# Fitting a nanobody to the strands and loops of a TfoX domain protein

How does a binder grip a surface that offers a tyrosine and a valine to pack against, but surrounds them with positive charges, serines and exposed backbone? That is the problem at this site on a TfoX N-terminal domain-containing protein from Planctomycetota.

Target sequence: MSEATETQTLGRAELDQLAKPRYGSFTLPTGARIVFMSLRRSVLYAIDAGVFDSEGNQVEGRLRERPARILAACLCDSKGARLYRDDEWERVDNLPPDVFEPLWAAVRKHLGFDDKAADDEAADSAKN

Starting nanobody: EVQLVESGGGLVQAGGSLRLSCVASGITISDDLMAWYRQPPGNERDWVATIIDDGTDYADSVKGRFTVSRDNAKNTLYLQMNSLEPEDTATYYCWDRNNDIWGQGTLVTVSS

Residues are numbered sequentially along each chain, without an antibody numbering scheme. Every structure and effect on binding here is a computational prediction, not a measurement. Each candidate is compared with the working design, the best so far.

## Ile52Ala

With Ile52Ala, binding is expected to decrease. The binder's Ile52, in CDR2, packs against target Tyr23 and Val35. Alanine probably leaves that hydrophobic patch poorly covered, and the candidate has no reliable pose.

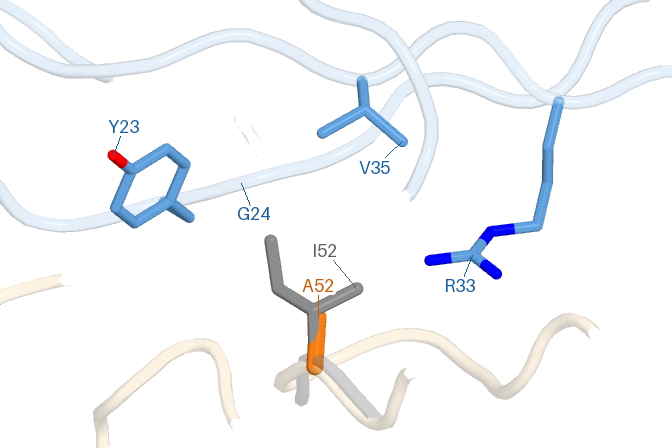
Ile52Ala on the earlier pose near target Tyr23, Arg33 and Val35, with the old side chain gray, the new one orange and target residues blue. Here and below, any dashes link polar atoms that lie close in one sampled model; the description keeps to bonds found in a majority of the models.

## Thr50Phe, Thr56Ser and Arg97Glu

These changes weaken predicted binding. In CDR2, Thr50 hydrogen-bonds to the backbone of target Ser78, while Thr56 only grazes target Arg33. In CDR3, Arg97 rests on target Tyr23 and bonds to the Gly80 backbone. Phenylalanine and glutamate cannot donate such bonds, but without a dependable pose the blame stays shared.

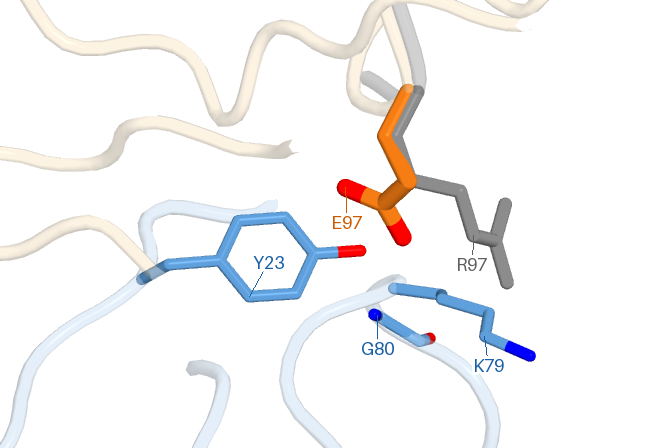
Arg97Glu overlaid on the earlier pose, beside target Tyr23, Lys79 and Gly80.

## Arg97Lys

Under Arg97Lys, the modelled interaction is essentially unaffected. Lysine keeps the positive charge and the packing on target Tyr23, but gives up the hydrogen bond to Gly80, which seems dispensable. The starting design stays.

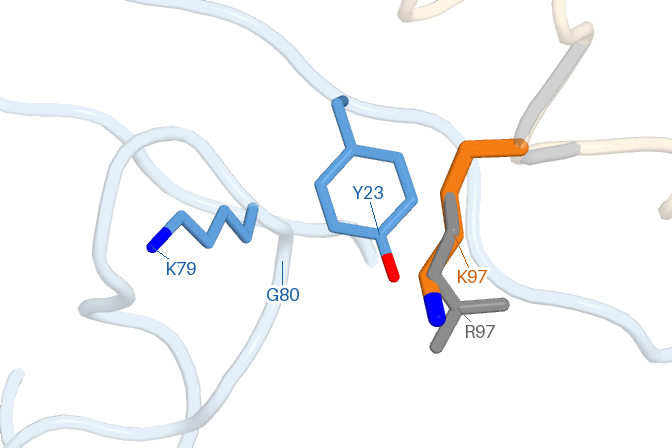
Arg97Lys near target Tyr23, Lys79 and Gly80, with the old binder laid onto the new pose.

## Asp31Thr, Ile52Ala and Gly55Val

Carrying these changes, the predicted complex appears more stable, and this becomes the working design. In CDR1, Asp31 has no steady contact, whereas Thr31 packs on target Arg22 and makes a backbone-to-backbone hydrogen bond with Tyr23. In CDR2, Gly55 only brushes target Arg33, while Val55 packs on both Arg33 and Val35. Ala52 still touches target Tyr23.

The pose shifts. The binder's Asp53 settles against target Gly24 and Ser25, Thr50 leaves target Ser78, and Asp57 loses its salt bridge to target Arg33. Val55 may supply the hydrophobic cover that Ile52Ala alone removes, though no single change can take the credit.

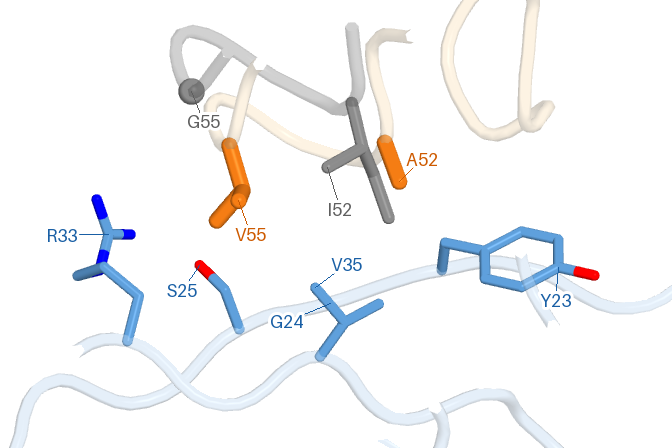
Ile52Ala and Gly55Val with target Tyr23, Gly24, Ser25, Arg33 and Val35.

## Val55Asn, Arg97Leu and Asn98Ala

With this set, predicted affinity falls sharply, and no trustworthy pose emerges. Asparagine puts a polar group where Val55 packs on target Arg33 and Val35. In CDR3, Arg97 and Asn98 hydrogen-bond to the backbone of target Gly80 and Pro21 respectively, which leucine and alanine side chains cannot do. Any of these losses could contribute.

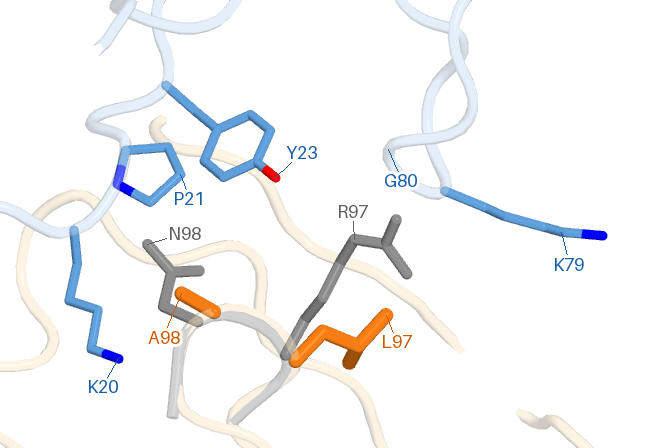
Arg97Leu and Asn98Ala on the earlier pose, near target Pro21, Tyr23 and Gly80.

## Thr31Ala, Leu33Tyr and Asp57Ser

Binding is expected to drop steeply here, and the pose is uncertain. Alanine trims the side chain that Thr31 lays on target Arg22. Tyrosine may crowd the spot where CDR1's Leu33 meets target Tyr23 and Lys79, and serine may not reach target Ser78 as Asp57 does.

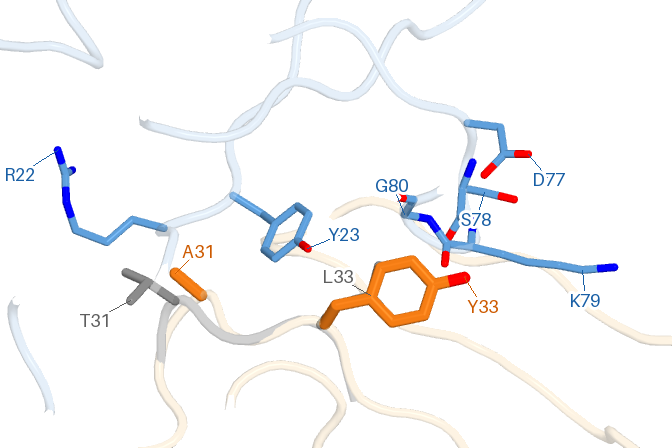
Leu33Tyr and Thr31Ala on the earlier pose, near target Arg22, Tyr23 and Lys79.

## Asp54Asn, Asn98Ile and Asn99Tyr

This combination weakens predicted binding and yields no firm pose. CDR2's Asp54 hydrogen-bonds to target Ser25 and forms a salt bridge with Arg33, which needs the charge that asparagine lacks. In CDR3, bulkier residues replace the amides that bond to target Pro21 and Gln17. The loss probably reflects disrupted polar pairing.

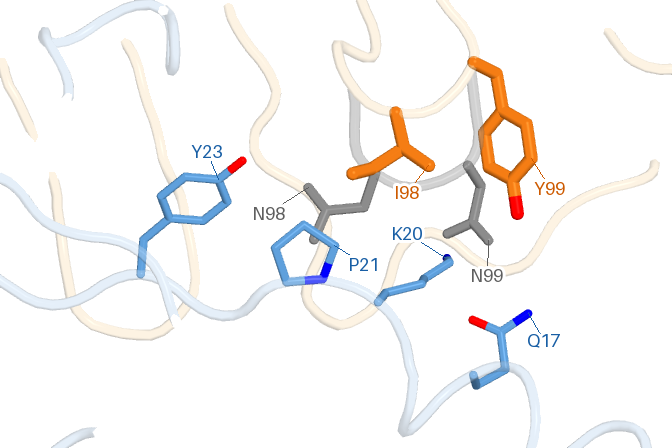
Asn98Ile and Asn99Tyr with target Gln17, Lys20, Pro21 and Tyr23.

## Thr28Asp, Thr31Asp and Leu33Ile

Under these CDR1 changes, the modelled interaction is strongly disfavoured, with no settled pose. Thr28 has no lasting target contact. Restoring Asp31 may undo threonine's fit against target Arg22, despite the attractive charge. Isoleucine branches closer to the backbone than leucine and may sit less well against target Tyr23 and Lys79.

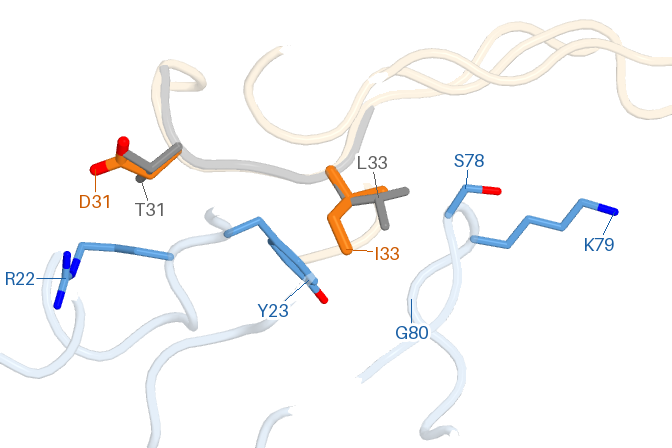
Leu33Ile and Thr31Asp on the earlier pose, near target Arg22, Tyr23 and Lys79.

## Thr31Val, Leu33Gln and Asp57Arg

Carrying this trio, the predicted complex appears far less stable and cannot be placed reliably. Valine keeps Thr31's shape but loses its hydroxyl, and glutamine makes Leu33's packing site polar. Arginine replaces the acid that bonds to target Ser78, bringing positive charge to an already basic surface. Their separate effects are unknown.

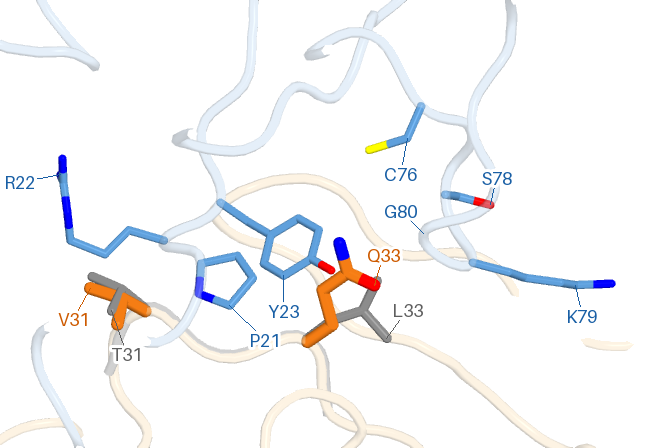
Leu33Gln and Thr31Val on the earlier pose, near target Arg22, Tyr23 and Lys79.

## Val55Ile

With Val55Ile, predicted affinity falls a long way. Val55 lies against target Arg33 and Val35, and isoleucine is just one carbon larger, yet the pose becomes doubtful. This suggests a close fit with little spare room.

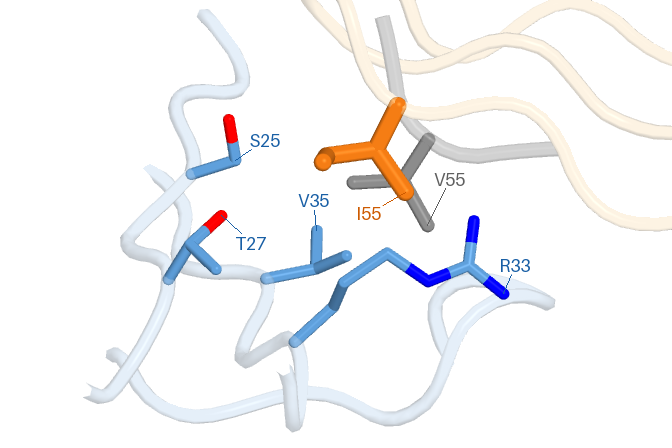
Val55Ile with target Ser25, Thr27, Arg33 and Val35.

## Asp53Ser

After Asp53Ser, binding is expected to decrease greatly. Asp53 packs on target Gly24 and Ser25 and hydrogen-bonds to both the backbone and side chain of Ser25. A short, neutral hydroxyl probably cannot replace the carboxylate in that arrangement, and no convincing pose remains.

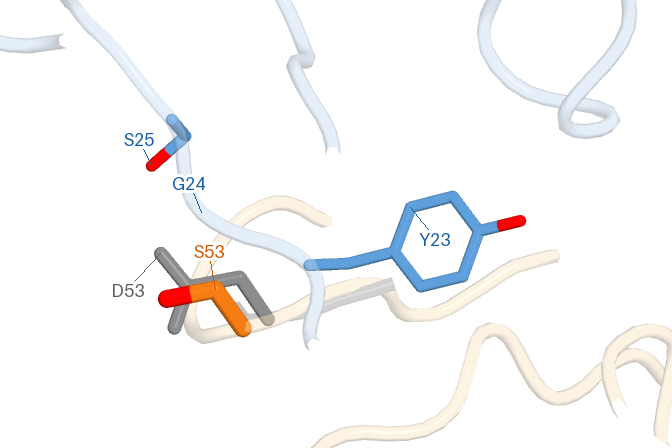
Asp53Ser with target Tyr23, Gly24 and Ser25.

## Arg97Lys

This time Arg97Lys strengthens predicted binding and joins the working design. Arg97 packs on target Gly80 and bonds to its backbone, while lysine keeps only the packing. The contacts do not explain the gain. Perhaps the slimmer side chain suits the shifted pose, since the same change is neutral in the starting design.

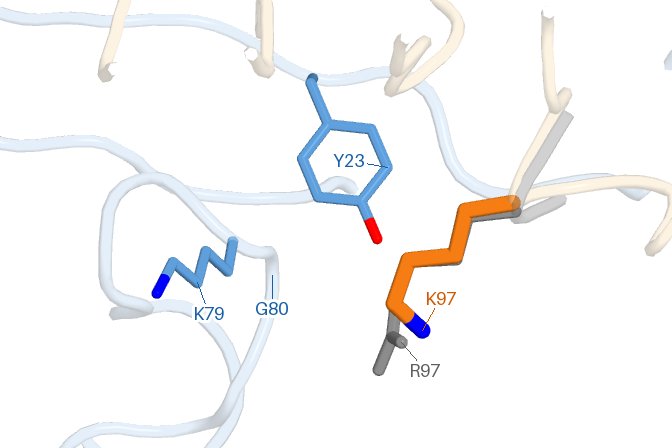
Arg97Lys with target Tyr23, Lys79 and Gly80.

## Leu33Trp

Under Leu33Trp, the modelled interaction is heavily disfavoured, and the binder finds no clear position. Tryptophan's rigid double ring is probably a poor match for the space leucine fills against target Tyr23 and Lys79.

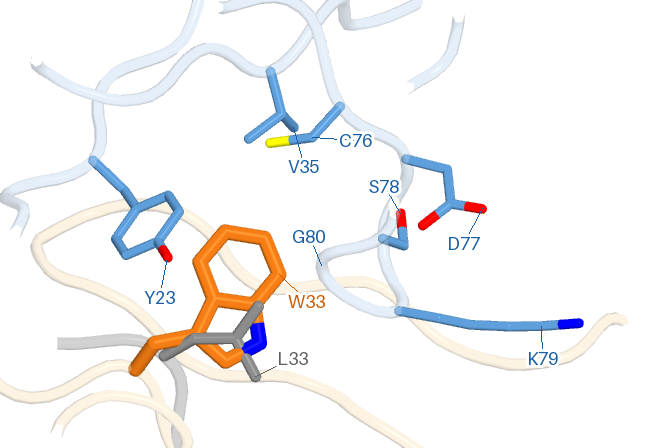
Leu33Trp with target Tyr23, Val35 and the stretch from Cys76 to Gly80.

## Asp57Glu

Carrying Asp57Glu, the predicted complex appears less stable. Glutamate keeps the charge and the hydrogen bond to target Ser78, but loses aspartate's packing on that residue. The shorter acid seems to sit more snugly.

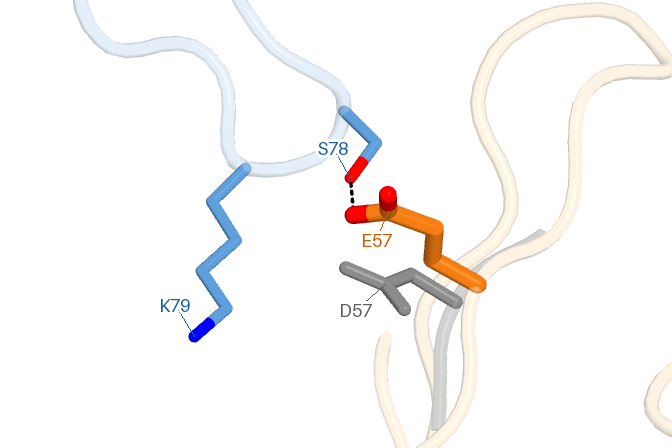
Asp57Glu with target Ser78 and Lys79.

## Asp32Glu

With Asp32Glu, predicted affinity rises, and the change is kept. In CDR1, Asp32 only skims target Tyr23, and glutamate only skims Tyr23 and Gln17. Elsewhere, the binder's Asn99 gains packing on target Lys20, while Ala52 and Asn98 lose theirs on Tyr23. The benefit may be indirect, as these contacts offer no clear explanation.

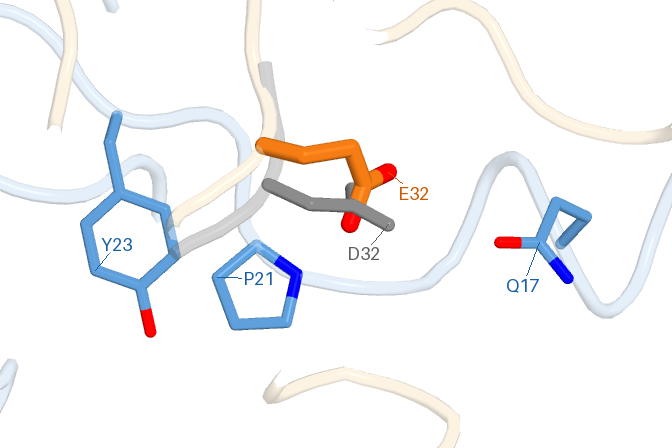
Asp32Glu with target Gln17, Pro21 and Tyr23.

## Asn98Asp

With Asn98Asp, binding is expected to stay about level. Aspartate retains Asn98's contacts with target Lys20, trades the hydrogen bond to Pro21 for one to Tyr23, and packs on both. The binder's Ala52 and Lys97 also gain packing, but Asn99 loses its bond to target Gln17. The exchanges seem to cancel, and Asn98 stays.

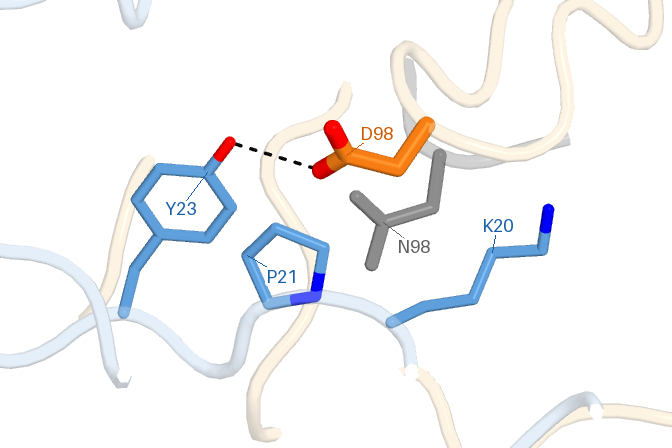
Asn98Asp with target Lys20, Pro21 and Tyr23.

## Gly26Asp, Leu33Met and Asp53Thr

These changes greatly weaken predicted binding. Position 26 in CDR1 hardly touches target Gln17 either way. Methionine keeps Leu33's partners and adds target Ser78 and Gly80. Threonine keeps Asp53's packing but loses its hydrogen bonds to target Ser25. That loss is a plausible cause, given Asp53Ser, though it is not isolated here.

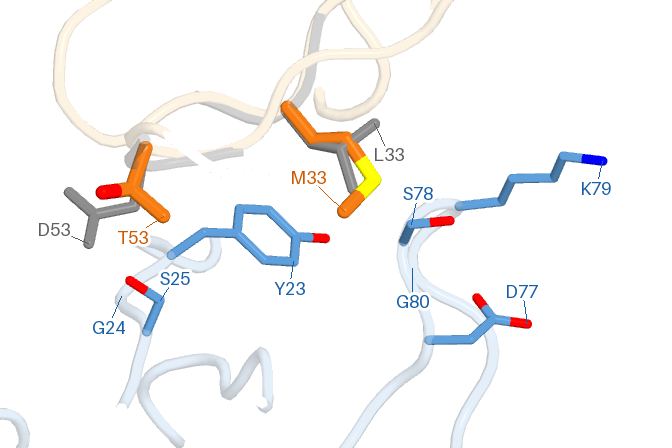
Leu33Met and Asp53Thr with target Tyr23, Gly24, Ser25 and the stretch from Asp77 to Gly80.

## Lys97Trp

Under Lys97Trp, the modelled interaction is strongly disfavoured, with no credible pose. Lysine lies against target Gly80 as a flexible, charged chain. Tryptophan changes both shape and charge, and either could matter.

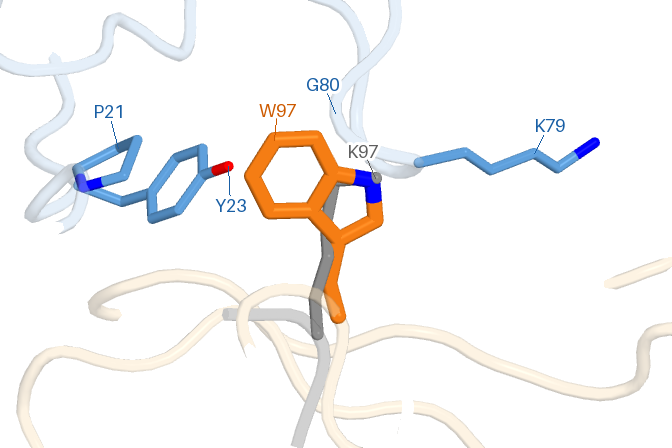
Lys97Trp with target Pro21, Tyr23, Lys79 and Gly80.

## Gly26Gln, Leu33Asn and Lys97Met

Carrying these changes, the predicted complex appears much less stable, and its pose is unresolved. Glutamine adds bulk at the interface edge near target Gln17. Asparagine replaces Leu33's hydrophobic contact with target Tyr23 and Lys79 with a polar group. Methionine resembles lysine beside target Gly80 but lacks its charge. The effects cannot be separated.

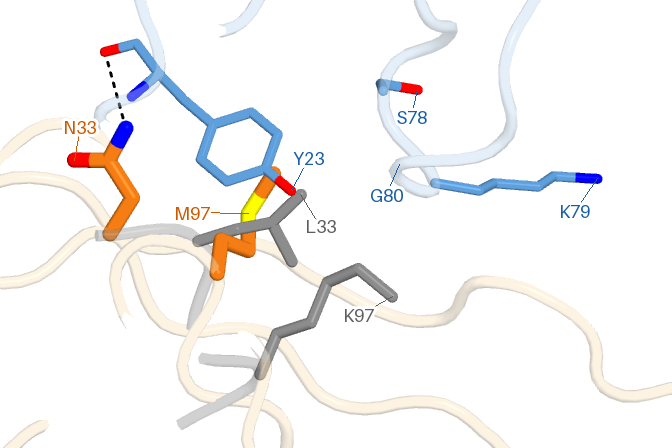
Leu33Asn and Lys97Met on the earlier pose, near target Tyr23, Lys79 and Gly80.

## The final design

The best design carries Asp31Thr, Asp32Glu, Ile52Ala, Gly55Val and Arg97Lys. It is predicted to bind far better than the start, with a confidently modelled interface.

Final sequence: EVQLVESGGGLVQAGGSLRLSCVASGITISTELMAWYRQPPGNERDWVATIADDVTDYADSVKGRFTVSRDNAKNTLYLQMNSLEPEDTATYYCWDKNNDIWGQGTLVTVSS

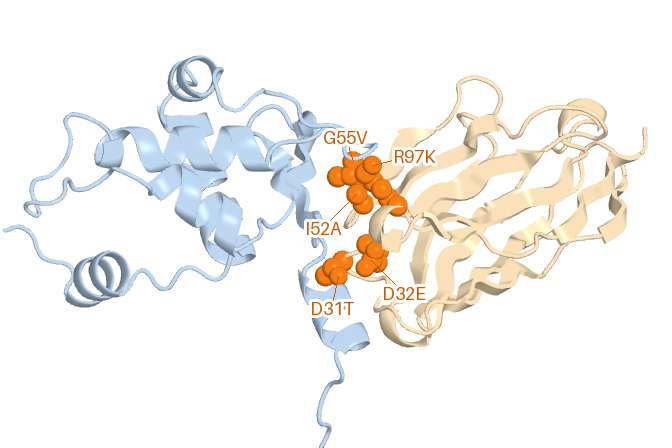
The whole final complex, with the target pale blue, the binder pale orange and side chains that differ from the start as orange spheres.

## What this target wants

The predictions favour modest, closely fitting side chains along the target's strands. Binder Thr31 lies on target Arg22 and pairs its backbone with Tyr23, Leu33 covers Tyr23 and Lys79, and Ala52 and Val55 together cover Val35. Ala52 is favoured only in company with Thr31 and Val55.

They also favour short acids in CDR2: Asp53 for target Ser25, Asp57 for Ser78 and, with less direct evidence, Asp54 for Arg33. At the edge of the interface, binder position 32 does better with glutamate.

In CDR3, lysine is preferred at 97, against target Gly80. Position 98 accepts asparagine or aspartate beside target Lys20 and Pro21, and Asn99 reaches Gln17. Framework Trp47 packs on target Lys79, though it is never varied.

The clearest things to avoid are tryptophan at binder positions 33 and 97, isoleucine at 55, serine at 53 and glutamate at 57. Each lowers predicted binding on its own.